# Reshaping a nanobody against SdhE

SdhE is a small assembly factor that helps attach the cofactor FAD to succinate dehydrogenase. Our target comes from Neisseriaceae, and our binder is a nanobody.

Target sequence: MVTFDESAKRRIRFLTRRGLLELDILLGRFMETEFQHLSDEELVIFVEILDLPDQEFLALVNQKEQADRDDFKLILEKIRNA

Starting nanobody: EVQLLESGGGEVQPGGSLRLSCAASGFTISTSTMSWYRQAPGKQREWVSVIASNGVAAYAESVKGRFTISRDNAKNTLYLQMSSLRAEDTAVYYCAKARGGRFSIREEAYPYWGQGTLVTVKP

This is the structural model for those sequences.
């Protein structure tokens, strides 16, 4: 089982600041409403999504492209609906 | 050529502390995801901790709160600070480098390994 401590969660919050207005707005709302409730398993998926390039990330969250992984789809839906 | 050299292992009493080091060469440690693994005698190798290139770190539940992974980019060195050591922590500890910088705890993501350093926690 994987665990994230508070230092890791602060680091993750820093990584949500992308410098792309559409992503920063979406991630800002997600961080305020959903982030605290993510399990450690969901946090692994979120960290993997944060590794995406900004244009790919934005295309997935806006449904211009479809994610191949079902676990990505679930987290992207939470970001989209935040 | 990627090389990883672990050091800092030794014999310690229960409750004691050790700091393991992994000197890296052939790559810049900050660009890669790095992990510590361990293998107790007669057991399968198990993941202990990871630090991704973006600085996100995570731990196995069994070491939560007792172990801290870190890196010193100027020295190109990965560390594992171990405290509150228990007999169950006795193992050979390995430093591992992933192919890239993405977060992963899957052993298949780690093609590069050191030779290991032995940690023995006396009963």
């Amino acid at each position: 089982m994987v665990t994230f401590d508070e230092s890791a969660k602060r680091r993750i919050r820093f990584l949500t600041r992308r410098g792309l207005l559409e992503l920063d707005i979406l991630l800002g709302r997600f961080m305020e409403t959903e982030f605290q409730h993510l399990s450690d398993e969901e946090l692994v998926i979120f960290v993997e999504i944060l590794d995406l390039p900004d244009q790919e990330f934005l295309a997935l969250v806006n449904q211009k492209e479809q994610a191949d992984r079902d676990d990505f789809k679930l987290i992207l839906e939470k970001i989209r609906n935040a | 050529e990627v090389q990883l050299l672990e050091s800092g292992g030794g014999e310690v009493q229960p409750g004691g502390s050790l700091r393991l080091s992994c000197a890296a060469s052939g790559f810049t440690i900050s660009t890669s995801t790095m992990s510590w693994y361990r293998q107790a005698p007669g057991k399968q190798r198990e993941w202990v901790s990871v630090i991704a290139s973006n600085g996100v770190a995570a731990y196995a539940e069994s070491v939560k709160g007792r172990f801290t992974i870190s890196r010193d980019n100027a020295k190109n060195t990965l560390y594992l600070q171990m405290s509150s050591l228990r007999a169950e922590d006795t193992a050979v500890y390995y430093c591992a480098k992933a192919r890239g910088g993405r977060f992963s705890i899957r052993e298949e993501a780690y093609p590069y390994w050191g030779q290991g350093t032995l940690v023995t926690v006396k009963p």

Residues are numbered sequentially along each chain, without an antibody numbering scheme. The site on SdhE combines its N-terminal tail, Met1 to Phe4, with a helical surface where hydrophobic Ile12, Leu15, Val44 and Val47 lie beside charged Arg11, Glu48 and Asp51. The nanobody meets it with two binding loops, CDR2 and CDR3, and part of its framework.

All structures and binding outcomes here are computed predictions, and none is measured in an assay. Each design makes swaps in the incumbent, the best binder so far, and is judged against it.

## 1. Positions 54 and 58

This design puts glutamine in place of Asn54 and glycine in place of Ala58, both in CDR2. Asn54 hydrogen-bonds to the target's Asp51, has a backbone hydrogen bond with Arg11 and rests against Leu15. Ala58 leans on the target's Phe4.

Put simply, the swaps are predicted to make this binder stick more tightly, and it becomes the incumbent. Gln54 keeps the same partners, while Gly58 only grazes the tail. Glutamine's longer reach may suit the site, but the contacts don't clearly explain the gain.

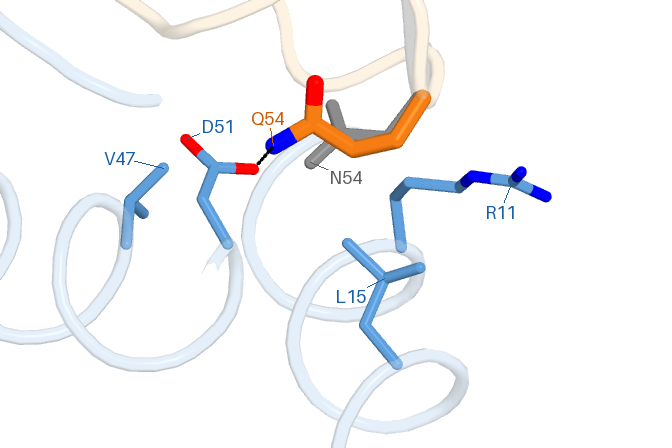
Glutamine (orange) in place of Asn54 (gray), with target residues Arg11, Leu15, Val47 and Asp51 in blue. These views use one predicted model apiece and draw its polar contacts as dashes; the discussion ignores those that don't recur across predictions.

## 2. Positions 55 and 59

Next come phenylalanine in place of Gly55 and glutamine in place of Tyr59, in CDR2. Gly55 brushes the target's Arg11, and Tyr59 pairs backbone to backbone with its Thr3.

According to the structural model, these swaps greatly decrease binding, leaving no reliable placement on the target. The loop may need glycine's flexibility, or tyrosine may steady the backbone pairing.

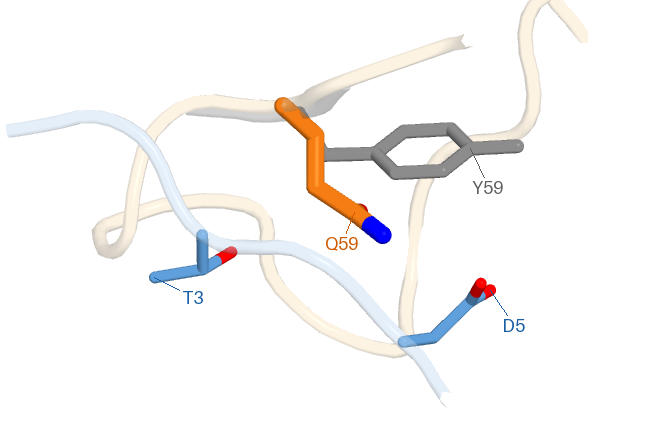
Glutamine in place of Tyr59, with the target's Thr3 and Asp5.

## 3. Positions 102 and 105

CDR3 gets glycine in place of Arg102 and leucine in place of Ile105. The old residues lie against the target's Asp51 and Val2, respectively.

For this variant, the interface is predicted to bind worse. Leu105 still meets Val2, but Gly102 hardly reaches Asp51, and the binder's Gln54 loses its hydrogen bond there. Removing a positive side chain beside that acid is the likely cost.

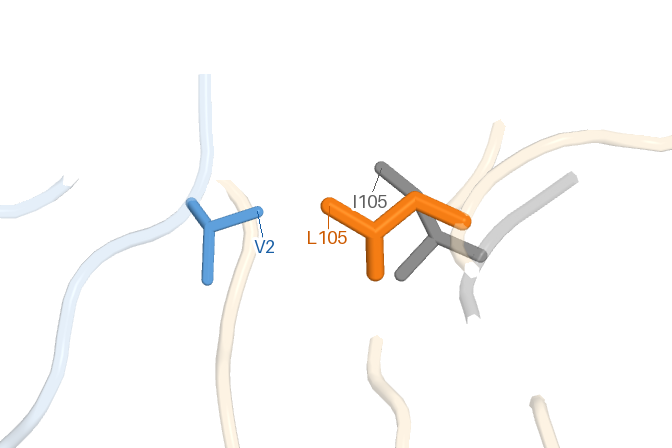
Leucine in place of Ile105, with the target's Val2.

## 4. Positions 54 and 103

Here we have tyrosine in place of Gln54 and valine in place of Phe103. Gln54 engages the target's Arg11, Leu15 and Asp51, while CDR3's Phe103 nestles among its Val2, Phe4, Val44 and Val47.

Put simply, the binder is expected to stick far less tightly, and no convincing complex emerges. Valine is probably too small to replace the ring, though tyrosine may share the blame.

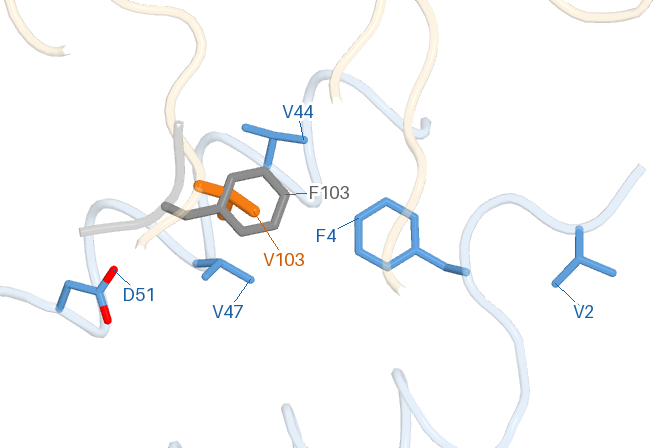
Valine in place of Phe103, with the target's Val2, Phe4, Val44 and Val47.

## 5. Positions 54 and 102

This design has leucine in place of Gln54 and methionine in place of Arg102. Both old residues contact the target's Asp51.

According to the model, binding drops sharply, and the binder's position becomes uncertain. Two greasy side chains would offer the aspartate neither a hydrogen bond nor a countercharge, a plausible reason.

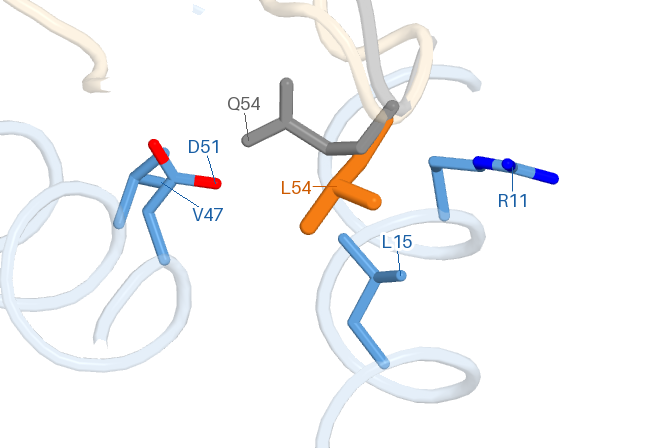
Leucine in place of Gln54, with the target's Arg11, Leu15 and Asp51.

## 6. Positions 33 and 102

The swaps are isoleucine in place of Thr33 and tyrosine in place of Arg102. Thr33, in CDR1, has no consistent partner, while Arg102 sits against the target's Asp51.

For this variant, the predicted interface binds much worse, with no dependable geometry. The lost positive charge may matter, or isoleucine may disturb the neighboring loops.

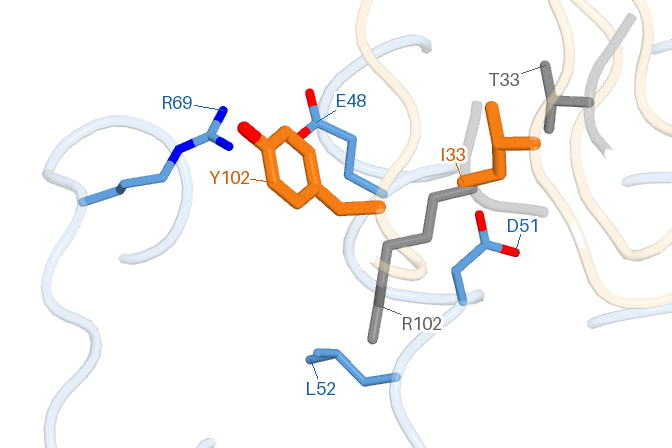
Tyrosine in place of Arg102 and isoleucine in place of Thr33, with the target's Glu48, Asp51 and Arg69.

## 7. Positions 55 and 57

CDR2 gets glutamate in place of Gly55 and leucine in place of Ala57. Gly55 skims the target's Arg11, and Ala57 its Thr3, Phe4 and Ala8.

Put simply, the modelled binder sticks far less tightly and finds no clear seat. Glutamate near an arginine sounds attractive, but any side chain at 55 may strain the loop. Leucine's part can't be separated out.

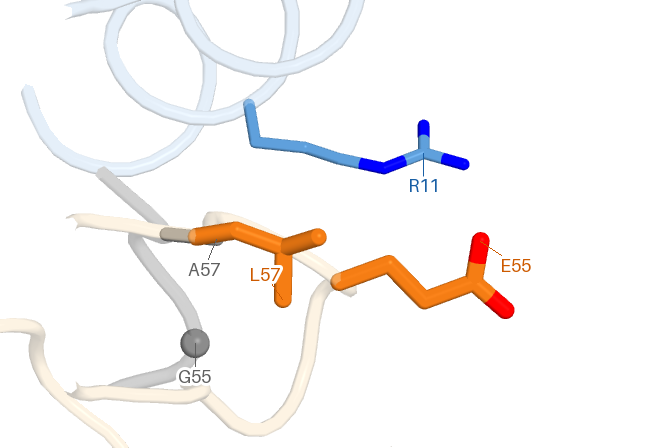
Leucine in place of Ala57 and glutamate in place of Gly55, with the target's Arg11.

## 8. Positions 54 and 102

Now we have tyrosine in place of Gln54 and lysine in place of Arg102. Gln54 hydrogen-bonds to the target's Asp51, which Arg102 also touches.

According to the model, the pair decreases binding. Lys102 keeps the Asp51 contact. Tyr54 lies across the target's Leu15, Val47 and Asp51 without glutamine's hydrogen bonds, and the binder's Val56 loses touch with Val47. The large ring seems to crowd this spot.

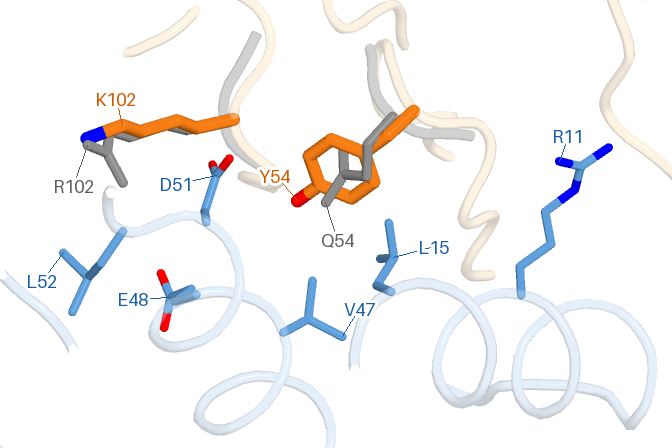
Tyrosine in place of Gln54 and lysine in place of Arg102, with the target's Leu15, Val47 and Asp51.

## 9. Positions 102 and 103

CDR3 takes asparagine in place of Arg102 and isoleucine in place of Phe103. Arg102 meets the target's Asp51, and Phe103 bridges its tail and helical surface.

For this variant, the computed interface binds worse. Both new residues contact the target's Glu48, and Ile103 keeps Val44 and Val47 but lets go of Val2 and Phe4. The binder's Ile105 also leaves Val2, although its Lys64 reaches the target's Asp5. The broken bridge and missing charge could both contribute.

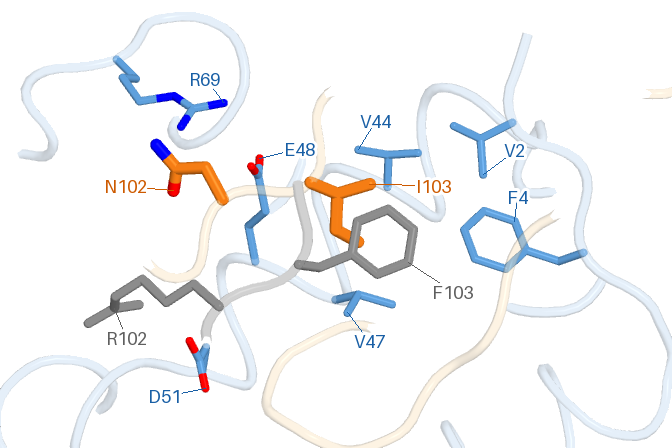
Isoleucine in place of Phe103 and asparagine in place of Arg102, with the target's Phe4, Val44, Val47 and Glu48.

## 10. Positions 54 and 100

This design puts asparagine in place of Gln54 and proline in place of Gly100. Gln54 meets the target's Arg11, Leu15 and Asp51, while CDR3's Gly100 makes no lasting contact.

Put simply, the binder is predicted to stick less tightly. Asn54 lacks the Asp51 hydrogen bond, which the binder's Ser53 picks up, and Phe103 trades the target's Val2 for Glu48. Pro100 has no regular partner either, but it may reshape CDR3.

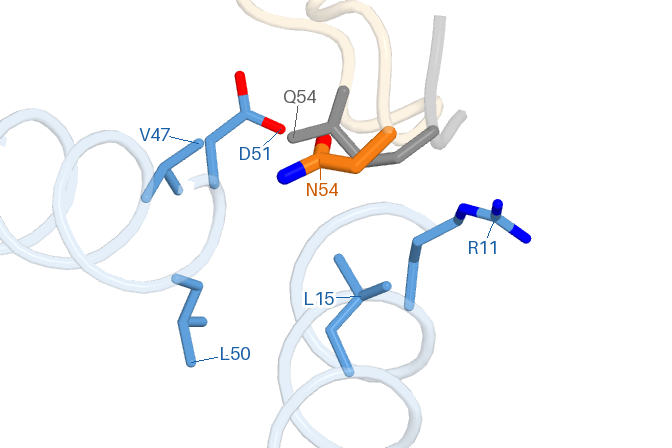
Asparagine in place of Gln54, with the target's Arg11, Leu15 and Asp51.

## 11. Positions 54 and 102

The swaps are glutamate in place of Gln54 and histidine in place of Arg102, both neighbors of the target's Asp51.

According to the model, binding falls steeply, with no trustworthy arrangement. Charge repulsion is a likely cause, since an acid arrives beside Asp51 just as arginine gives way to a mostly neutral residue.

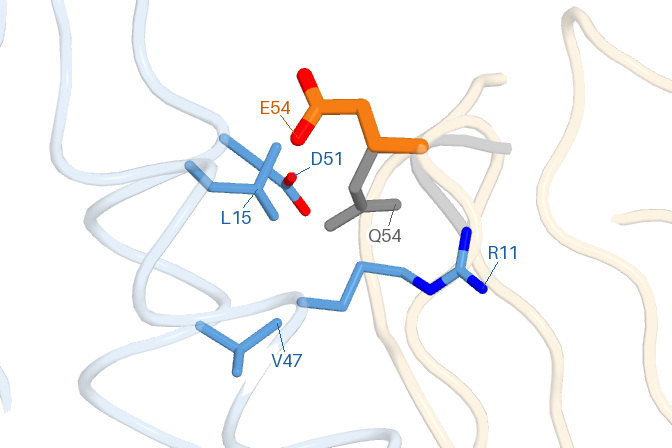
Glutamate in place of Gln54, with the target's Arg11, Leu15 and Asp51.

## 12. Positions 54 and 102

Here we have histidine in place of Gln54 and lysine in place of Arg102, again replacing residues that touch the target's Asp51.

For this variant, the interface is predicted to bind better, and both swaps pass into the new incumbent. His54 rests on the target's Leu15 and hydrogen-bonds to Asp51, where Lys102 also sits, though Phe103 slips off Val44. Design 8 differs only at 54, so histidine is favored over tyrosine, probably because its smaller ring can pack and hydrogen-bond at once. Lysine's own contribution is unknown.

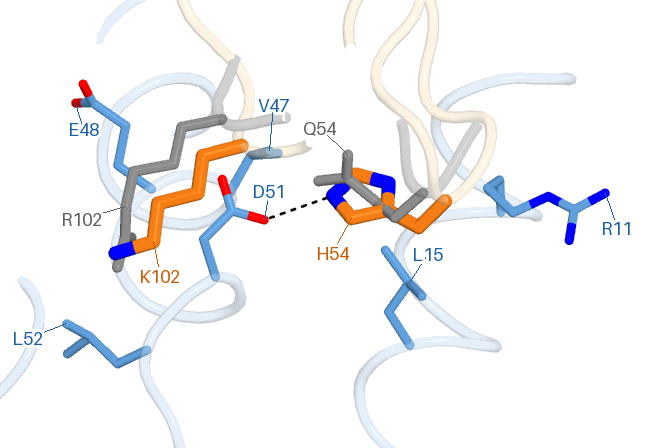
Histidine in place of Gln54 and lysine in place of Arg102, with the target's Leu15, Val47 and Asp51.

## 13. Positions 56 and 59

CDR2 gets tyrosine in place of Val56 and leucine in place of Tyr59. Val56 tucks among the target's Phe4, Arg11, Ile12 and Val47, and Tyr59 pairs with its Thr3.

Put simply, the binder is expected to stick much less tightly, and it can't be placed with confidence. Tyrosine may overfill valine's pocket, though the change at 59 could also hurt.

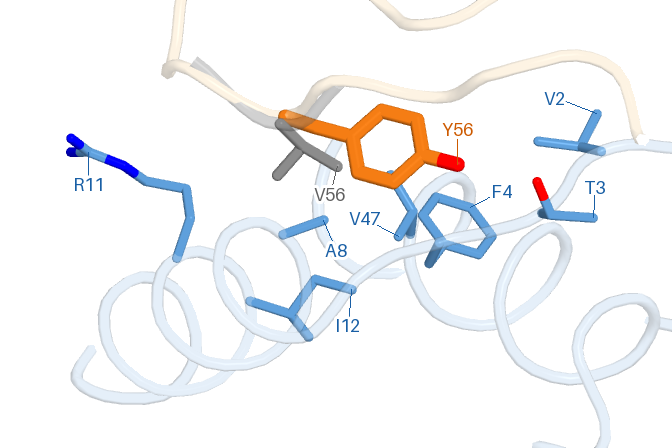
Tyrosine in place of Val56, overlaid on the incumbent's pose, with the target's Phe4, Arg11, Ile12 and Val47.

## 14. Positions 56 and 59

This design has alanine in place of Val56 and isoleucine in place of Tyr59, altering the same contacts with the pocket and the target's Thr3.

According to the model, binding decreases greatly, and no well-defined complex forms. Alanine may leave the pocket underfilled. But designs 2, 13 and 14 all remove Tyr59, which alone might explain them.

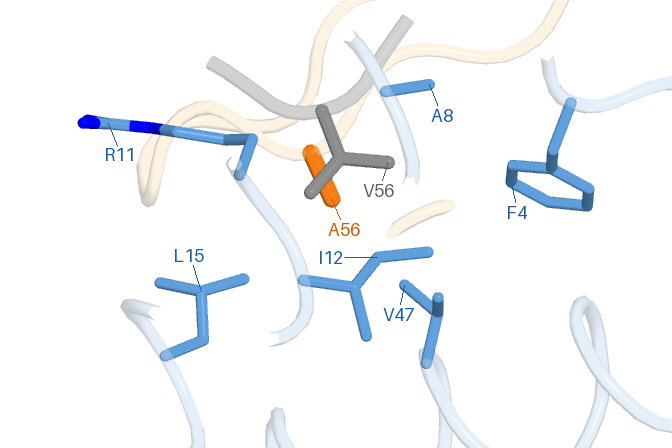
Alanine in place of Val56, with the target's Phe4, Arg11, Ile12 and Val47.

## 15. Positions 57 and 102

Next come tyrosine in place of Ala57 and arginine in place of Lys102. Ala57 lightly brushes the target's Thr3, Phe4 and Ala8, and Lys102 meets its Asp51.

For this variant, the predicted interface binds far worse. Yet Tyr57 hydrogen-bonds to the target's Asp5 and Ser7 and presses on Ala8, Arg102 keeps Asp51, and Phe103 regains Val44. These contacts don't explain the loss. Since earlier incumbents carry arginine, tyrosine is the likelier cause.

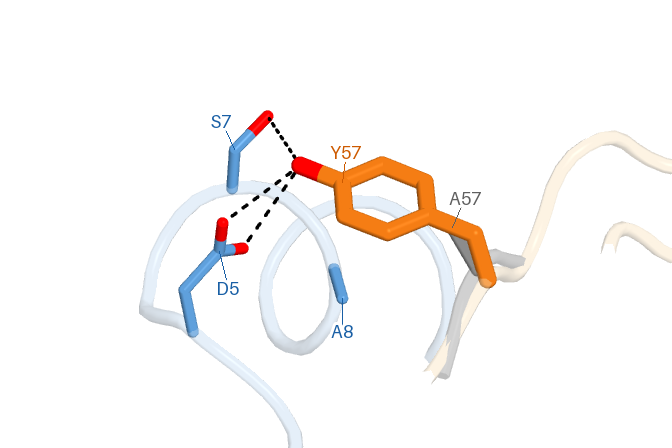
Tyrosine in place of Ala57, with the target's Asp5, Ser7 and Ala8.

## 16. Positions 57 and 105

The swaps are phenylalanine in place of Ala57 and glutamate in place of Ile105. Ala57 skims the target's tail and Ala8, and Ile105 leans on its Val2.

Put simply, the modelled binder sticks far less tightly, with no settled orientation. An aromatic ring may fit poorly at 57, and glutamate is an unlikely partner for a hydrophobic valine.

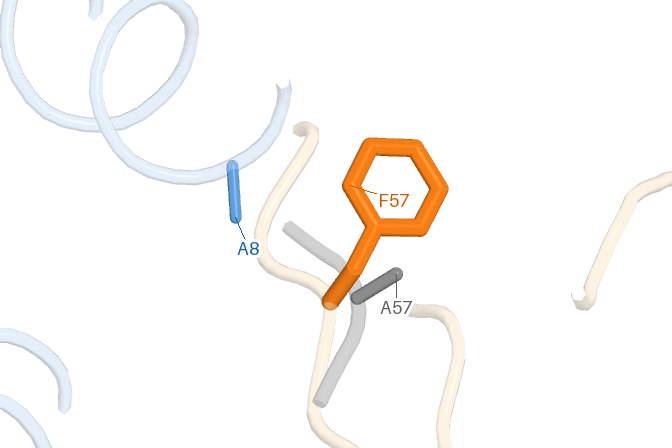
Phenylalanine in place of Ala57, overlaid on the incumbent's pose, with the target's Ala8.

## 17. Positions 57 and 58

CDR2 takes isoleucine in place of Ala57 and alanine in place of Gly58. Both old residues make only glancing contact around the target's tail.

According to the model, the pair increases binding, and this design becomes the incumbent. Ile57 just grazes the target's Phe4 and Ala8, while Ala58 settles against Phe4. The binder's Glu61 shifts from the target's Thr3 to Met1, Tyr59 loses a hydrogen bond but keeps its backbone pairing, and Ile105 leaves Val2 to join Phe103 on Val44. Snugger hydrophobic packing may explain the gain, but neither swap can claim it alone.

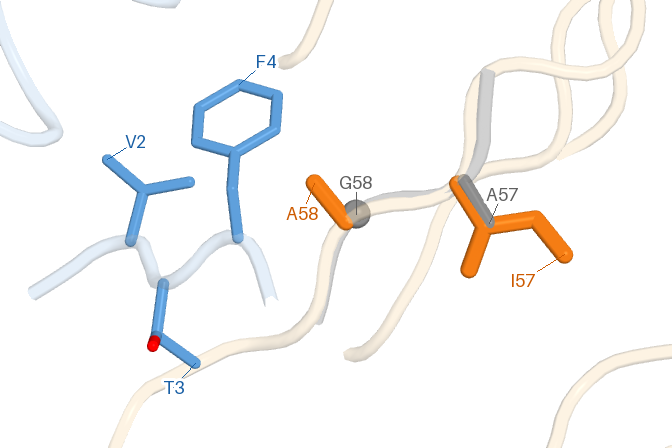
Alanine in place of Gly58 and isoleucine in place of Ala57, with the target's Val2, Thr3 and Phe4.

## 18. Positions 54 and 55

Here we have glutamate in place of His54 and glutamine in place of Gly55. His54 engages the target's Arg11, Leu15 and Asp51, and Gly55 brushes Arg11.

For this variant, the computed interface binds much worse and has no credible structure. Glutamate probably repels Asp51, and losing glycine may strain the loop.

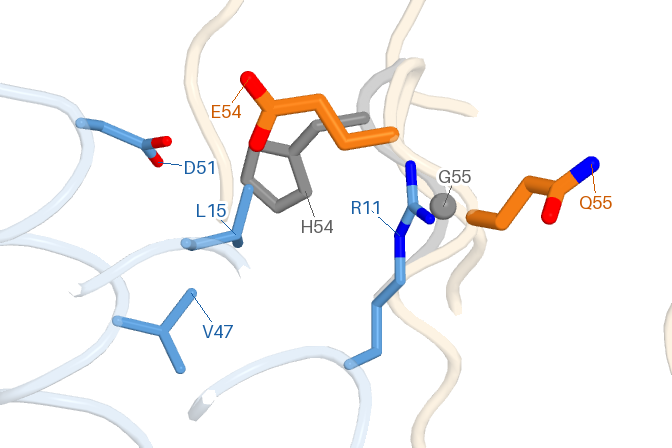
Glutamate in place of His54 and glutamine in place of Gly55, overlaid on the incumbent's pose, with the target's Arg11 and Asp51.

## 19. Positions 59 and 103

This design puts serine in place of Tyr59 and histidine in place of Phe103. Tyr59 pairs with the target's Thr3. Phe103 covers its Phe4, Val44 and Val47 and has a backbone hydrogen bond with Asp51.

Put simply, the binder is predicted to stick far less tightly, and where it sits is unclear. A polar ring likely suits that greasy patch poorly, though losing Tyr59 may matter too.

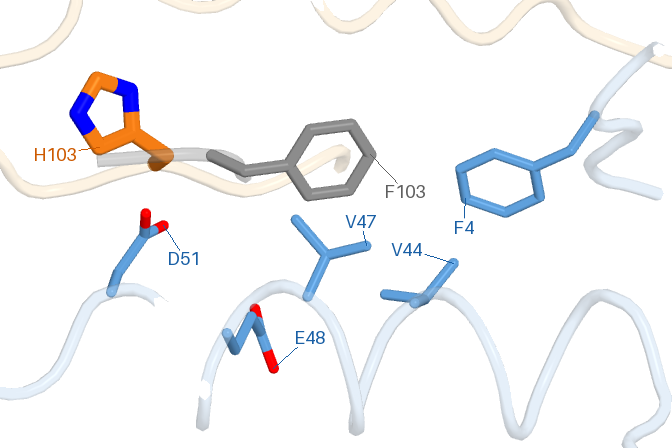
Histidine in place of Phe103, overlaid on the incumbent's pose, with the target's Phe4, Val44 and Val47.

## What SdhE wants from a binder

Design 17 is the best overall, and it is predicted to bind far better than the start. It differs by His54, Ile57 and Lys102, with position 58 back at alanine.

Final sequence: EVQLLESGGGEVQPGGSLRLSCAASGFTISTSTMSWYRQAPGKQREWVSVIASHGVIAYAESVKGRFTISRDNAKNTLYLQMSSLRAEDTAVYYCAKARGGKFSIREEAYPYWGQGTLVTVKP

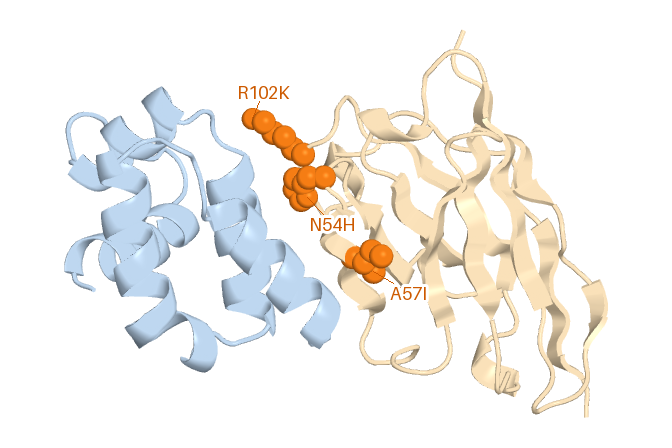
The final complex, with SdhE pale blue, the nanobody pale orange and side chains that differ from the start as orange spheres.

Because the swaps come in pairs, most lessons about single positions are inferences. The predictions favor a hydrophobic center, with the binder's compact Val56 among the target's Phe4, Ile12 and Val47, and its aromatic Phe103 spanning Phe4, Val44 and Val47. Ala58 and Ile105 add nonpolar support.

Around the target's Asp51, they favor a modestly sized hydrogen-bond donor at binder position 54, such as histidine or glutamine, and positive lysine or arginine at 102. Along the target's tail, they favor keeping the binder's Tyr59, whose backbone pairs with Thr3, flanked by framework contacts from Trp47, Glu61 and Lys64. Position 57 accommodates alanine or isoleucine.

The predictions argue against acidic or bulky hydrophobic residues at 54, aromatic rings at 57, a smaller or polar residue at 103, losing the charge at 102, and replacing Gly55, Val56 or Tyr59.